# Mutating a nanobody against an NYN domain protein

The target was an NYN domain-containing protein from Deltaproteobacteria bacterium GWB2_55_19: MKHDGEKRKGHVAEERVALFVDGGNMFYAQMNNGWFIDWEKAYRYFGSRKKMSGAFFFTAYPPASEVEKISRYHAFRKALIYSGYNVIDKEVKVLPDKIKGNMDVEIAFRLLTEIDRYDELVFFGGDSDFVVVFNHLKNLGKKIICVGRSDMTSLEIRNVATAFHDLNDLKGYLMMKDRRCGNGNR

The starting binder was a nanobody (VHH): QVQLVESGGGLVQAGDSLRLSCAASGLTFSRYVMGWFRQAPGREREFVASIDPDGRGPYGTDSVKGRFAISRDNAKNTMYLQMNSLKPEDTAVYYCAAVDGLLPFAPWEYWGQGTQVTVSS

Predicted complex (target, then binder):
């Protein structure tokens, strides 16, 4: 008589998911969508199927001299923290013809320092600068789910990702229903 | 003071083309995300198209994809909307808008007064 061969799944630990948001990239994606992502809905949507090991939101913030803008940023940051995100941020440098606040180093660093805490990465972003990191994650057996606009996501990133989801396909799940920041909790 | 001034609207026939312009002053144009919105009578204002500070994009809604093309000339502080194959459903007041690329959450900061586009059947 054969030994029981069905005791392998259903009772095994769930895959762990980490949620990483490139806030600068997603700002432009939202402006180009014409609708805003409810980051609490995003947290719940990707955490409902698997164990959420961590959620990280990376963004630059305006200089303190931009009084109204920094005040609005603080409210947004508070809403993210309330939703469950760890906010990784830094002050931008404003130059005459551009803004310097790139978070690529901070994102890559955290992807690697958290590497033992996730089996699947959900990454909101599409910058090809991450291809080297993503190849490393794949070589370690991690699943990579990229979320972004297809016309803003490099072909290199889409090729290395395990799956790619266009934001417009997720609108029904992720769209903010009213004009207030974050979710519309009452 | 920031000003956004639309021009190029008018009355046209279905199938015609129009080119809208948005002249910007009082801001560092190359830092801003620029966009077009429209509002038909009795309807909410809706997104049409947008373009990143470095000219990346252009992006547009499904209803205008393939027919409208957004562009920008940072040297002239001007954004454009080329509208081809116009339909009566495109009849609206068209607004340009700008938002500072510093803020990953900000609603559109500045709006123009609008230019009327009327497409007769």
């Amino acid at each position: 008589m054969k030994h029981d061969g069905e005791k392998r799944k259903g009772h095994v630990a769930e895959e762990r998911v980490a949620l990483f948001v490139d806030g600068g990239n997603m700002f432009y994606a939202q402006m180009n969508n014409g609708w805003f992502i409810d980051w609490e809905k995003a947290y719940r949507y990707f955490g409902s199927r698997k164990k959420m090991s961590g959620a990280f939101f990376f963004t630059a913030y305006p200089p303190a001299s931009e009084v109204e803008k920094i005040s609005r940023y603080h409210a947004f940051r508070k809403a993210l923290i309330y939703s469950g995100y760890n906010v990784i941020d830094k002050e931008v440098k404003v130059l005459p013809d551009k803004i310097k606040g790139n978070m690529d180093v901070e994102i890559a660093f955290r992807l690697l320092t958290e590497i033992d805490r996730y089996d699947e990465l959900v990454f909101f972003g599409g910058d090809s600068d991450f291809v080297v990191v993503f190849n490393h994650l794949k070589n370690l057996g991690k699943k990579i789910i990229c979320v972004g606009r297809s016309d803003m996501t490099s072909l290199e990133i889409r090729n290395v990702a395990t799956a790619f989801h266009d934001l417009n396909d997720l609108k029904g799940y992720l769209m903010m229903k009213d004009r207030r920041c974050g979710n519309g909790n009452r | 003071q920031v000003q956004l001034v639309e021009s190029g609207g008018g009355l046209v026939q279905a199938g015609d083309s129009l080119r809208l312009s948005c002249a910007a002053s009082g801001l560092t144009f190359s830092r801003y995300v620029m966009g077009w919105f429209r509002q038909a009578p009795g309807r909410e204002r809706e997104f049409v198209a947008s373009i990143d500070p470095d000219g990346r994009g252009p992006y547009g809604t499904d209803s205008v994809k393939g027919r409208f093309a957004i562009s920008r000339d940072n040297a002239k502080n001007t954004m454009y909307l080329q509208m081809n194959s116009l339909k009566p459903e495109d009849t609206a007041v068209y607004y340009c808008a700008a938002v500072d690329g510093l803020l990953p959450f900000a609603p559109w900061e500045y709006w123009g007064q609008g230019t009327q586009v009327t497409v007769s059947s």

The site combined aromatic and nonpolar target side chains (F27, Y28, M31, Y73, F76, I99) with polar N32 and positively charged K69 and R72. All structures and binding effects described here were computed, and none was measured.

Numbering is sequential along each chain, without antibody conventions. Mutated positions belong to the binder, and their contact partners to the target. Each variant was compared with the working design, the best one up to that point.

## D to N at position 100

The binder's D100, in CDR3, formed a salt bridge with the target's K69. With N in its place, predicted binding was looser, and the variant was set aside. No reliable pose emerged. Asparagine is similar in size but neutral, so the charge probably mattered.

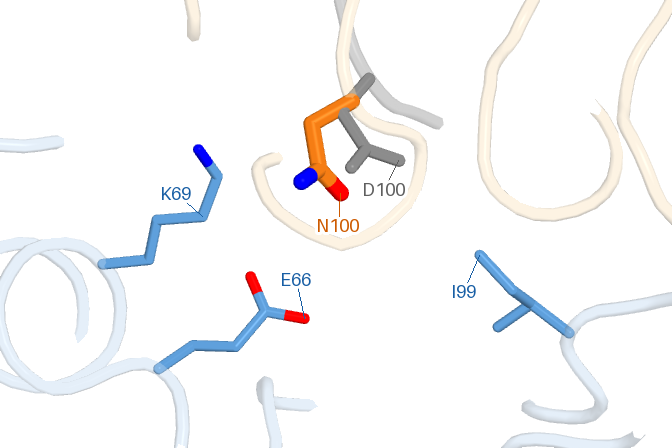
D to N at position 100 near target E66, K69 and I99, with old side chains gray, new ones orange and target residues blue. Here and below, any dashes link polar atoms that lie close in one sampled model; some don't hold up in repeat predictions, and the text doesn't count them.

## S to D at position 50 and Y to R at position 59

In CDR2, S50 hydrogen-bonded to N32, while Y59 lay against N32 and M152. The pair of mutations was expected to lower affinity and was dropped. The binder could not be placed with confidence, and this variant alone could not separate the two effects.

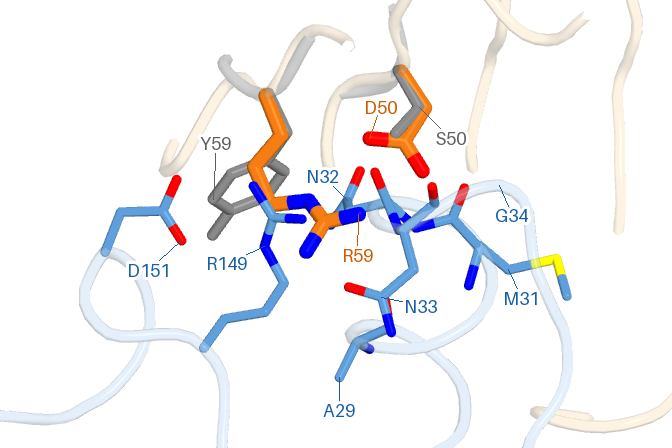
S to D at 50 and Y to R at 59, laid onto the earlier pose near target N32, R149 and D151.

## D to T at position 52

D52, also in CDR2, rested on Y28. When threonine was modeled there, the complex was essentially unaffected, and D52 stayed. Threonine touched the same ring, suggesting that this contact needed no charge.

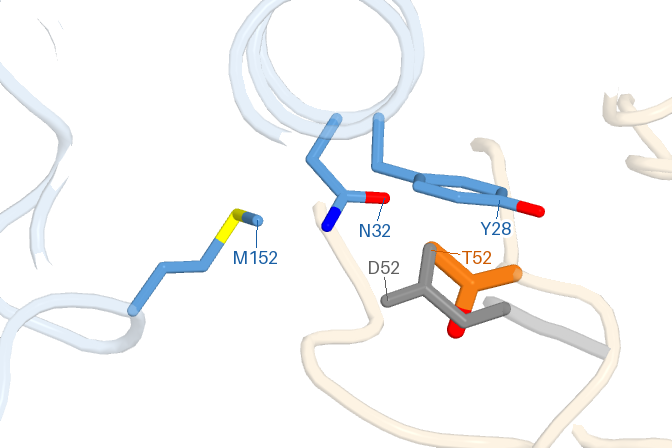
D to T at position 52, with target Y28, N32 and M152.

## V to F at position 33

V33, in CDR1, touched Y28 and M31. With phenylalanine, binding was expected to increase greatly, and this variant became the working design. F33 kept both contacts and reached F27, while the binder's Y32 gained a hydrogen bond to K69. The broad ring probably covered this nonpolar patch more fully than valine.

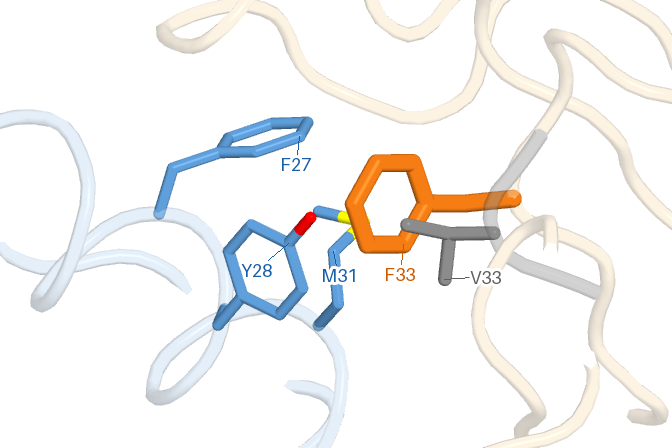
V to F at position 33, with target F27, Y28 and M31.

## F to L at position 33 and S to V at position 50

F33 lay against F27, Y28 and M31, and S50 now hydrogen-bonded to both N32 and the M31 backbone. The double change hurt predicted binding badly and was discarded. It gave no dependable pose. Losing the ring and the serine hydroxyl could each have contributed.

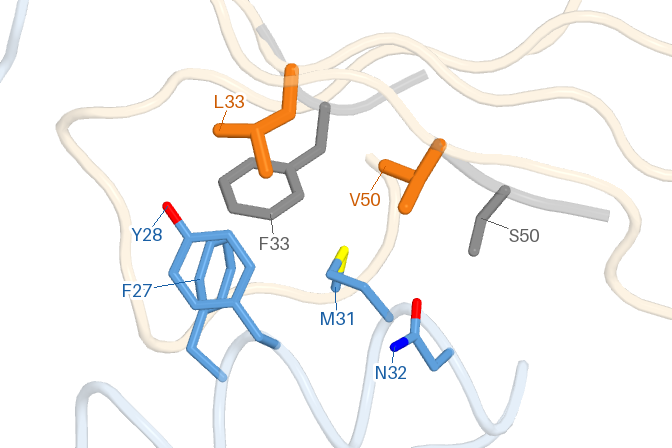
F to L at 33 and S to V at 50, with target F27, Y28, M31 and N32.

## F to L at position 33

Here leucine alone replaced the ring on F27, Y28 and M31. Its predicted effect was to weaken binding, so F33 remained. L33 touched only Y28 and M31, perhaps covering less surface. The loss was milder than with the preceding pair, implying an added cost from valine at 50.

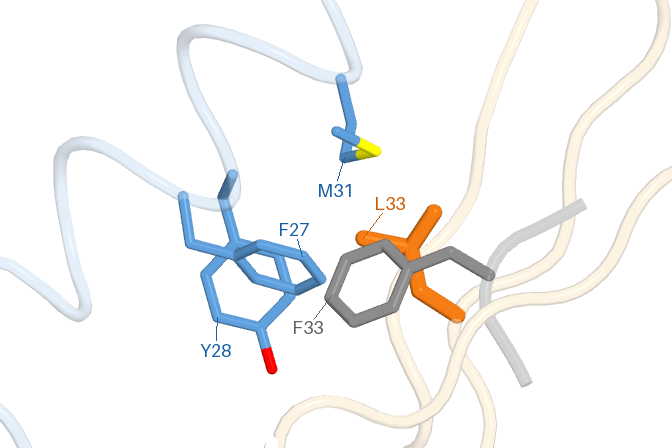
F to L at position 33, with target F27, Y28 and M31.

## F to I at position 33

Isoleucine was next substituted for F33 on the same patch. Modeling showed much looser binding, and the variant was rejected. I33 touched F27 and Y28 but missed M31. Its branch near the backbone may have fitted poorly, and being nonpolar was apparently not enough.

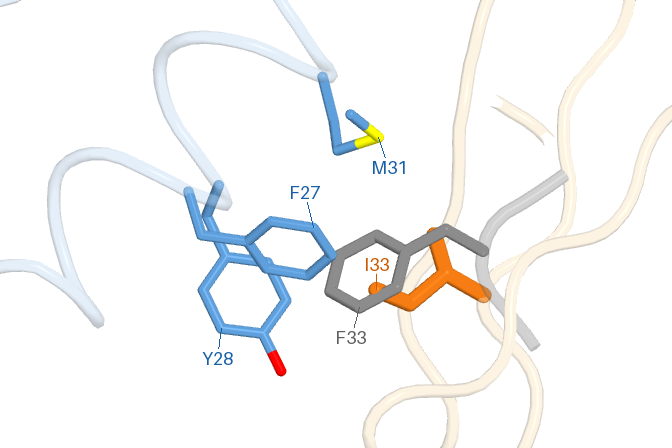
F to I at position 33 beside target F27, Y28 and M31.

## F to Y at position 33

Tyrosine added a hydroxyl to the ring facing F27, Y28 and M31. This mutation was expected to lower affinity and was not kept. Y33 retained all three contacts and even hydrogen-bonded to Y28, so contacts did not explain the loss. Removing water from the hydroxyl may have cost more than the bond returned.

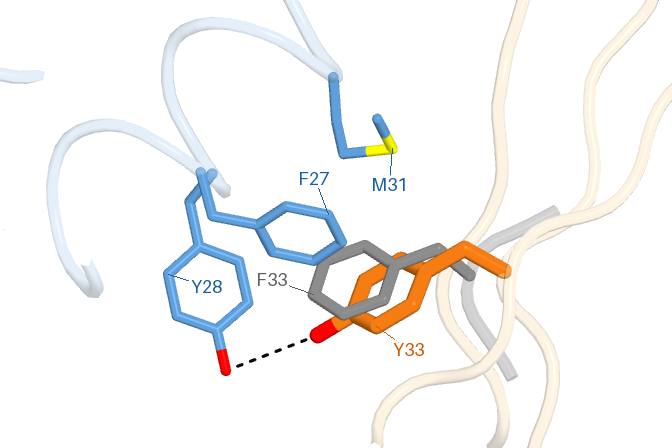
F to Y at position 33, with target F27, Y28 and M31.

## L to T at position 102

L102, in CDR3, contacted E66, V92 and I99. When threonine was modeled, the complex was destabilized, and leucine stayed. T102 touched P62, P63, V92 and I99, and the binder's L103 also reached P62. Despite these new neighbors, a small polar residue probably suited the nonpolar surface less well.

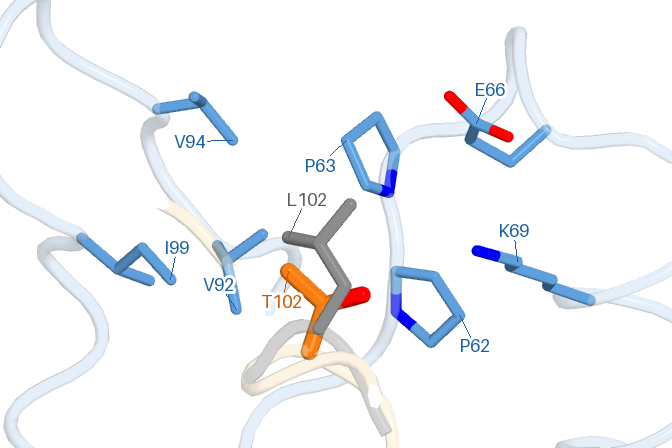
L to T at position 102, with target P62, P63, E66, V92 and I99.

## P to E at position 107

P107, in CDR3, lay against F36 and R186. With glutamate, binding was expected to increase, and the variant became the working design. E107 formed a salt bridge with R72, while the binder's A106 settled against Q30 and F36. Charge pairing was a likely cause, though removing proline may also have let the loop adjust.

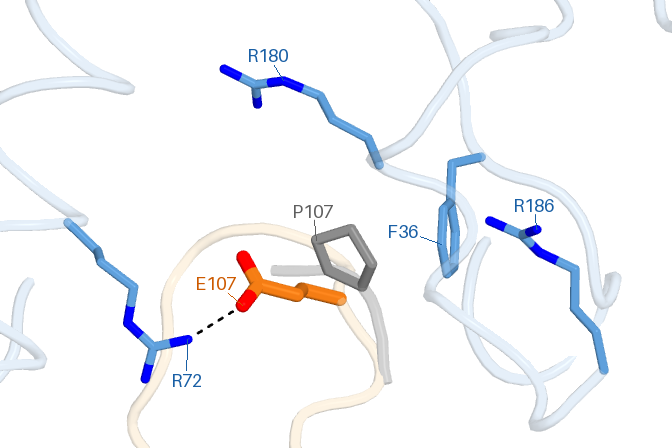
P to E at position 107, with target F36, R72, R180 and R186.

## Y to H at position 59 and D to L at position 100

Y59 now touched N32 and D151, and D100 paired with K69 while sitting near the like-charged E66. Together these mutations hurt predicted binding severely and were dropped.

H59 kept N32 and hydrogen-bonded to R149 and D151, while L100 touched only I99. The binder's R31 traded its E66 salt bridge and I99 contact for hydrogen bonds to the target backbone, and F33 lost F27. Losing the charge at 100 was a plausible cause, as with asparagine, but was not isolated here.

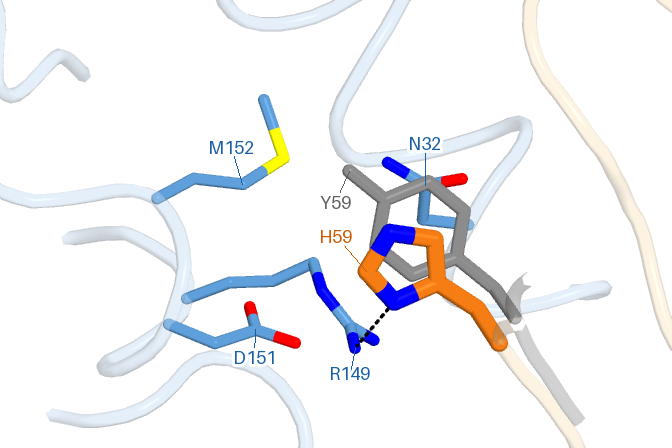
Y to H at position 59, with target N32, R149, D151 and M152.

## F to V at position 33 and A to S at position 106

F33 covered F27, Y28 and M31, and A106, in CDR3, touched Q30 and F36. The pair's computed effect was to weaken binding, and neither mutation was kept. Both residues retained those contacts, and S106 added a hydrogen bond to Q30, but the binder's S50 lost its bond to the M31 backbone. Valine's earlier showing made the missing ring a likely contributor.

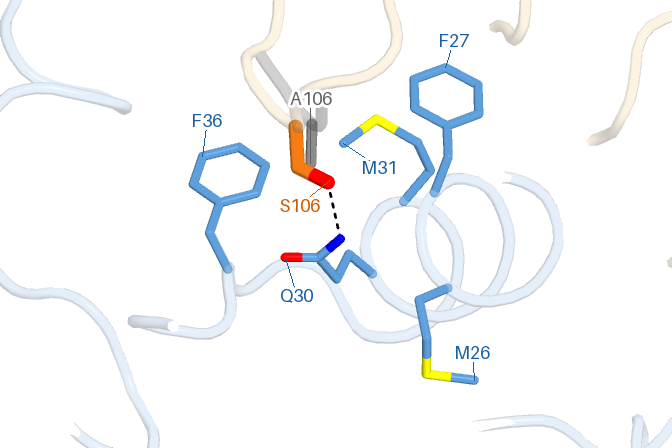
A to S at position 106, with target Q30, M31 and F36.

## Y to H at position 59 and A to I at position 106

Y59 bordered N32 and D151, while A106 bordered Q30 and F36. With both replaced, predicted binding was looser, and the working design stood. H59 made no lasting contact, and I106 touched R72 instead of alanine's partners. The binder's S50 lost its bond to N32, and E107 its bridge to R72. Isoleucine may have displaced the loop, although histidine could have shared the cost.

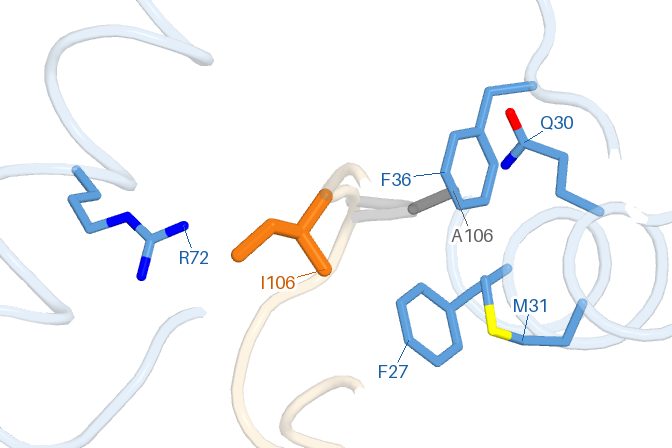
A to I at position 106, with target Q30, F36 and R72.

## A to Y at position 106

Tyrosine alone replaced the alanine beside Q30 and F36. It was expected to lower affinity, so A106 remained. Y106 left Q30, touched F36, F76, M176 and R179, and hydrogen-bonded to R179. These additions did not account for the loss, but the bulky ring may have strained the loop.

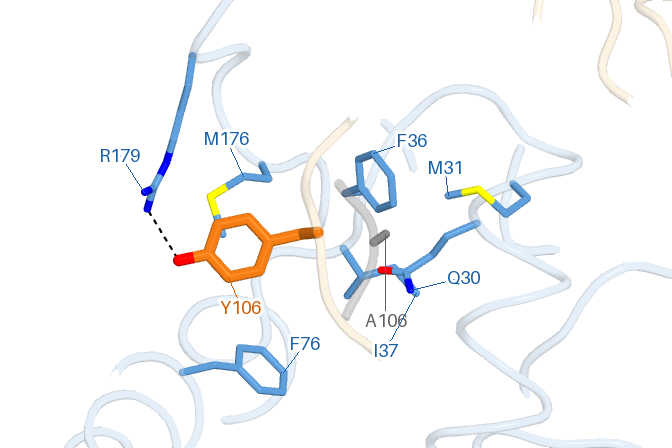
A to Y at position 106, with target Q30, F36, F76, M176 and R179.

## Y to R at position 59

Arginine alone replaced the tyrosine touching N32 and D151. The modeled complex was about as stable as before, and Y59 stayed. R59 contacted only N32. This tolerance pointed to aspartate at 50 as the likelier problem in the earlier pair, although the surrounding design had since changed.

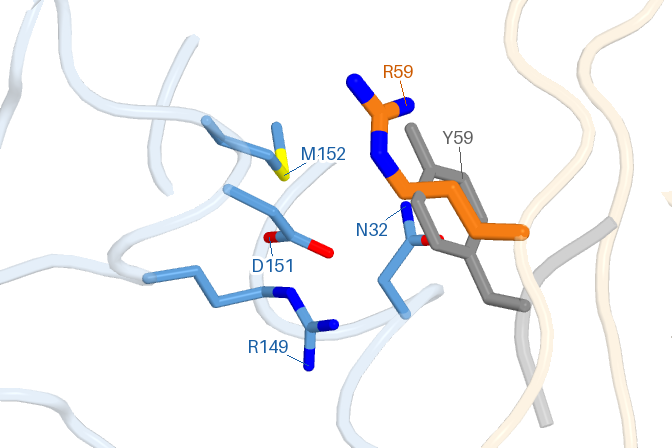
Y to R at position 59, with target N32, R149, D151 and M152.

## G to V at position 101 and F to Y at position 105

In CDR3, G101 had no consistent partner, while F105 lay against R72, Y73 and F76. With both mutations, binding was expected to increase, and this variant became the working design.

V101 only grazed F27, Y28 and I99. Y105 left Y73, kept R72 and F76, and hydrogen-bonded to R72. The binder's F33 exchanged F27 for N32, and S50 lost its bond to the M31 backbone. A stiffer loop or the new hydrogen bond could have helped, but neither mutation was tested alone.

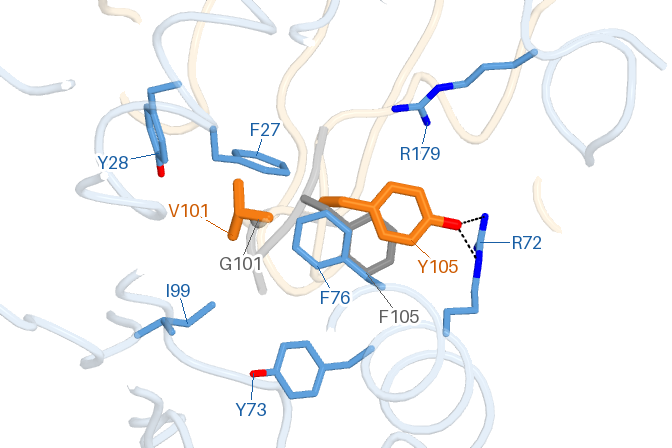
G to V at 101 and F to Y at 105, with target F27, Y28, R72, Y73, F76 and I99.

## F to E at position 33

F33 now rested on Y28, M31 and N32. The change to glutamate hurt predicted binding greatly and was rejected. No convincing pose was found, probably because a charge suited this largely nonpolar patch poorly.

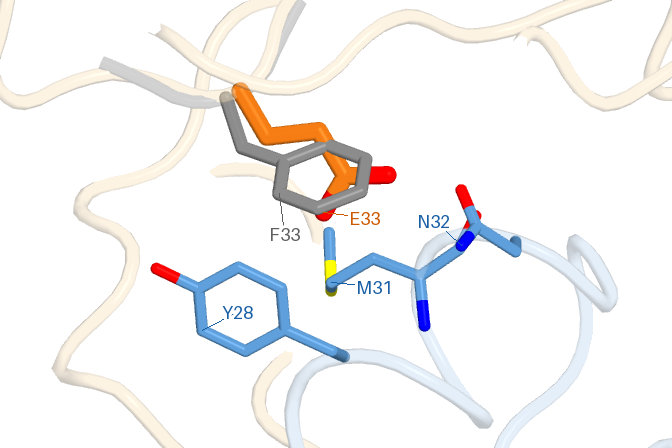
F to E at position 33, laid onto the earlier pose beside target Y28, M31 and N32.

## What the target wanted from a binder

The best design carried V to F at 33, G to V at 101, F to Y at 105 and P to E at 107. It had a confidently modeled interface and was predicted to bind far better than the start.

Its sequence was: QVQLVESGGGLVQAGDSLRLSCAASGLTFSRYFMGWFRQAPGREREFVASIDPDGRGPYGTDSVKGRFAISRDNAKNTMYLQMNSLKPEDTAVYYCAAVDVLLPYAEWEYWGQGTQVTVSS

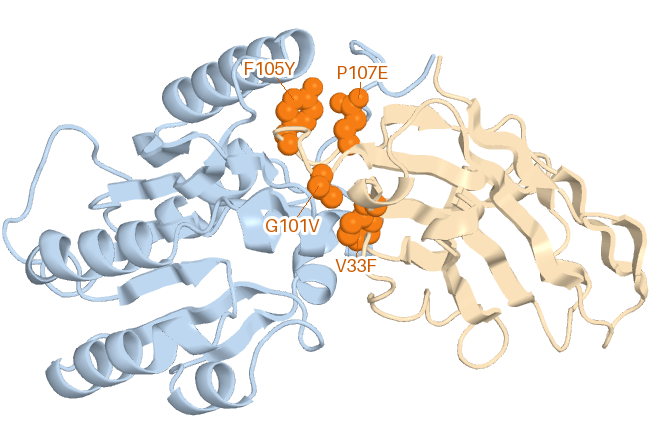
The final complex, with the target pale blue, the binder pale orange and side chains that differ from the start as orange spheres.

The predictions favored phenylalanine at binder position 33, against the target's Y28 and M31, over aliphatic residues, tyrosine or glutamate. They also favored acidic CDR3 residues facing the target's positive charges: D100 paired with K69, E107 with R72 and R179, and the unmutated E109 with R72.

Leucine at 102, near I99, and a small alanine at 106, against Q30 and F36, were preferred. Serine at 50, bonded to N32, appeared worth keeping, though it was only changed in pairs. V101 and Y105 were supported only together, while position 52 tolerated threonine and 59 tolerated arginine.

The changes to avoid were losing the ring at 33, neutralizing 100 and adding bulk at 106. Extra contacts or hydrogen bonds did not by themselves raise predicted affinity.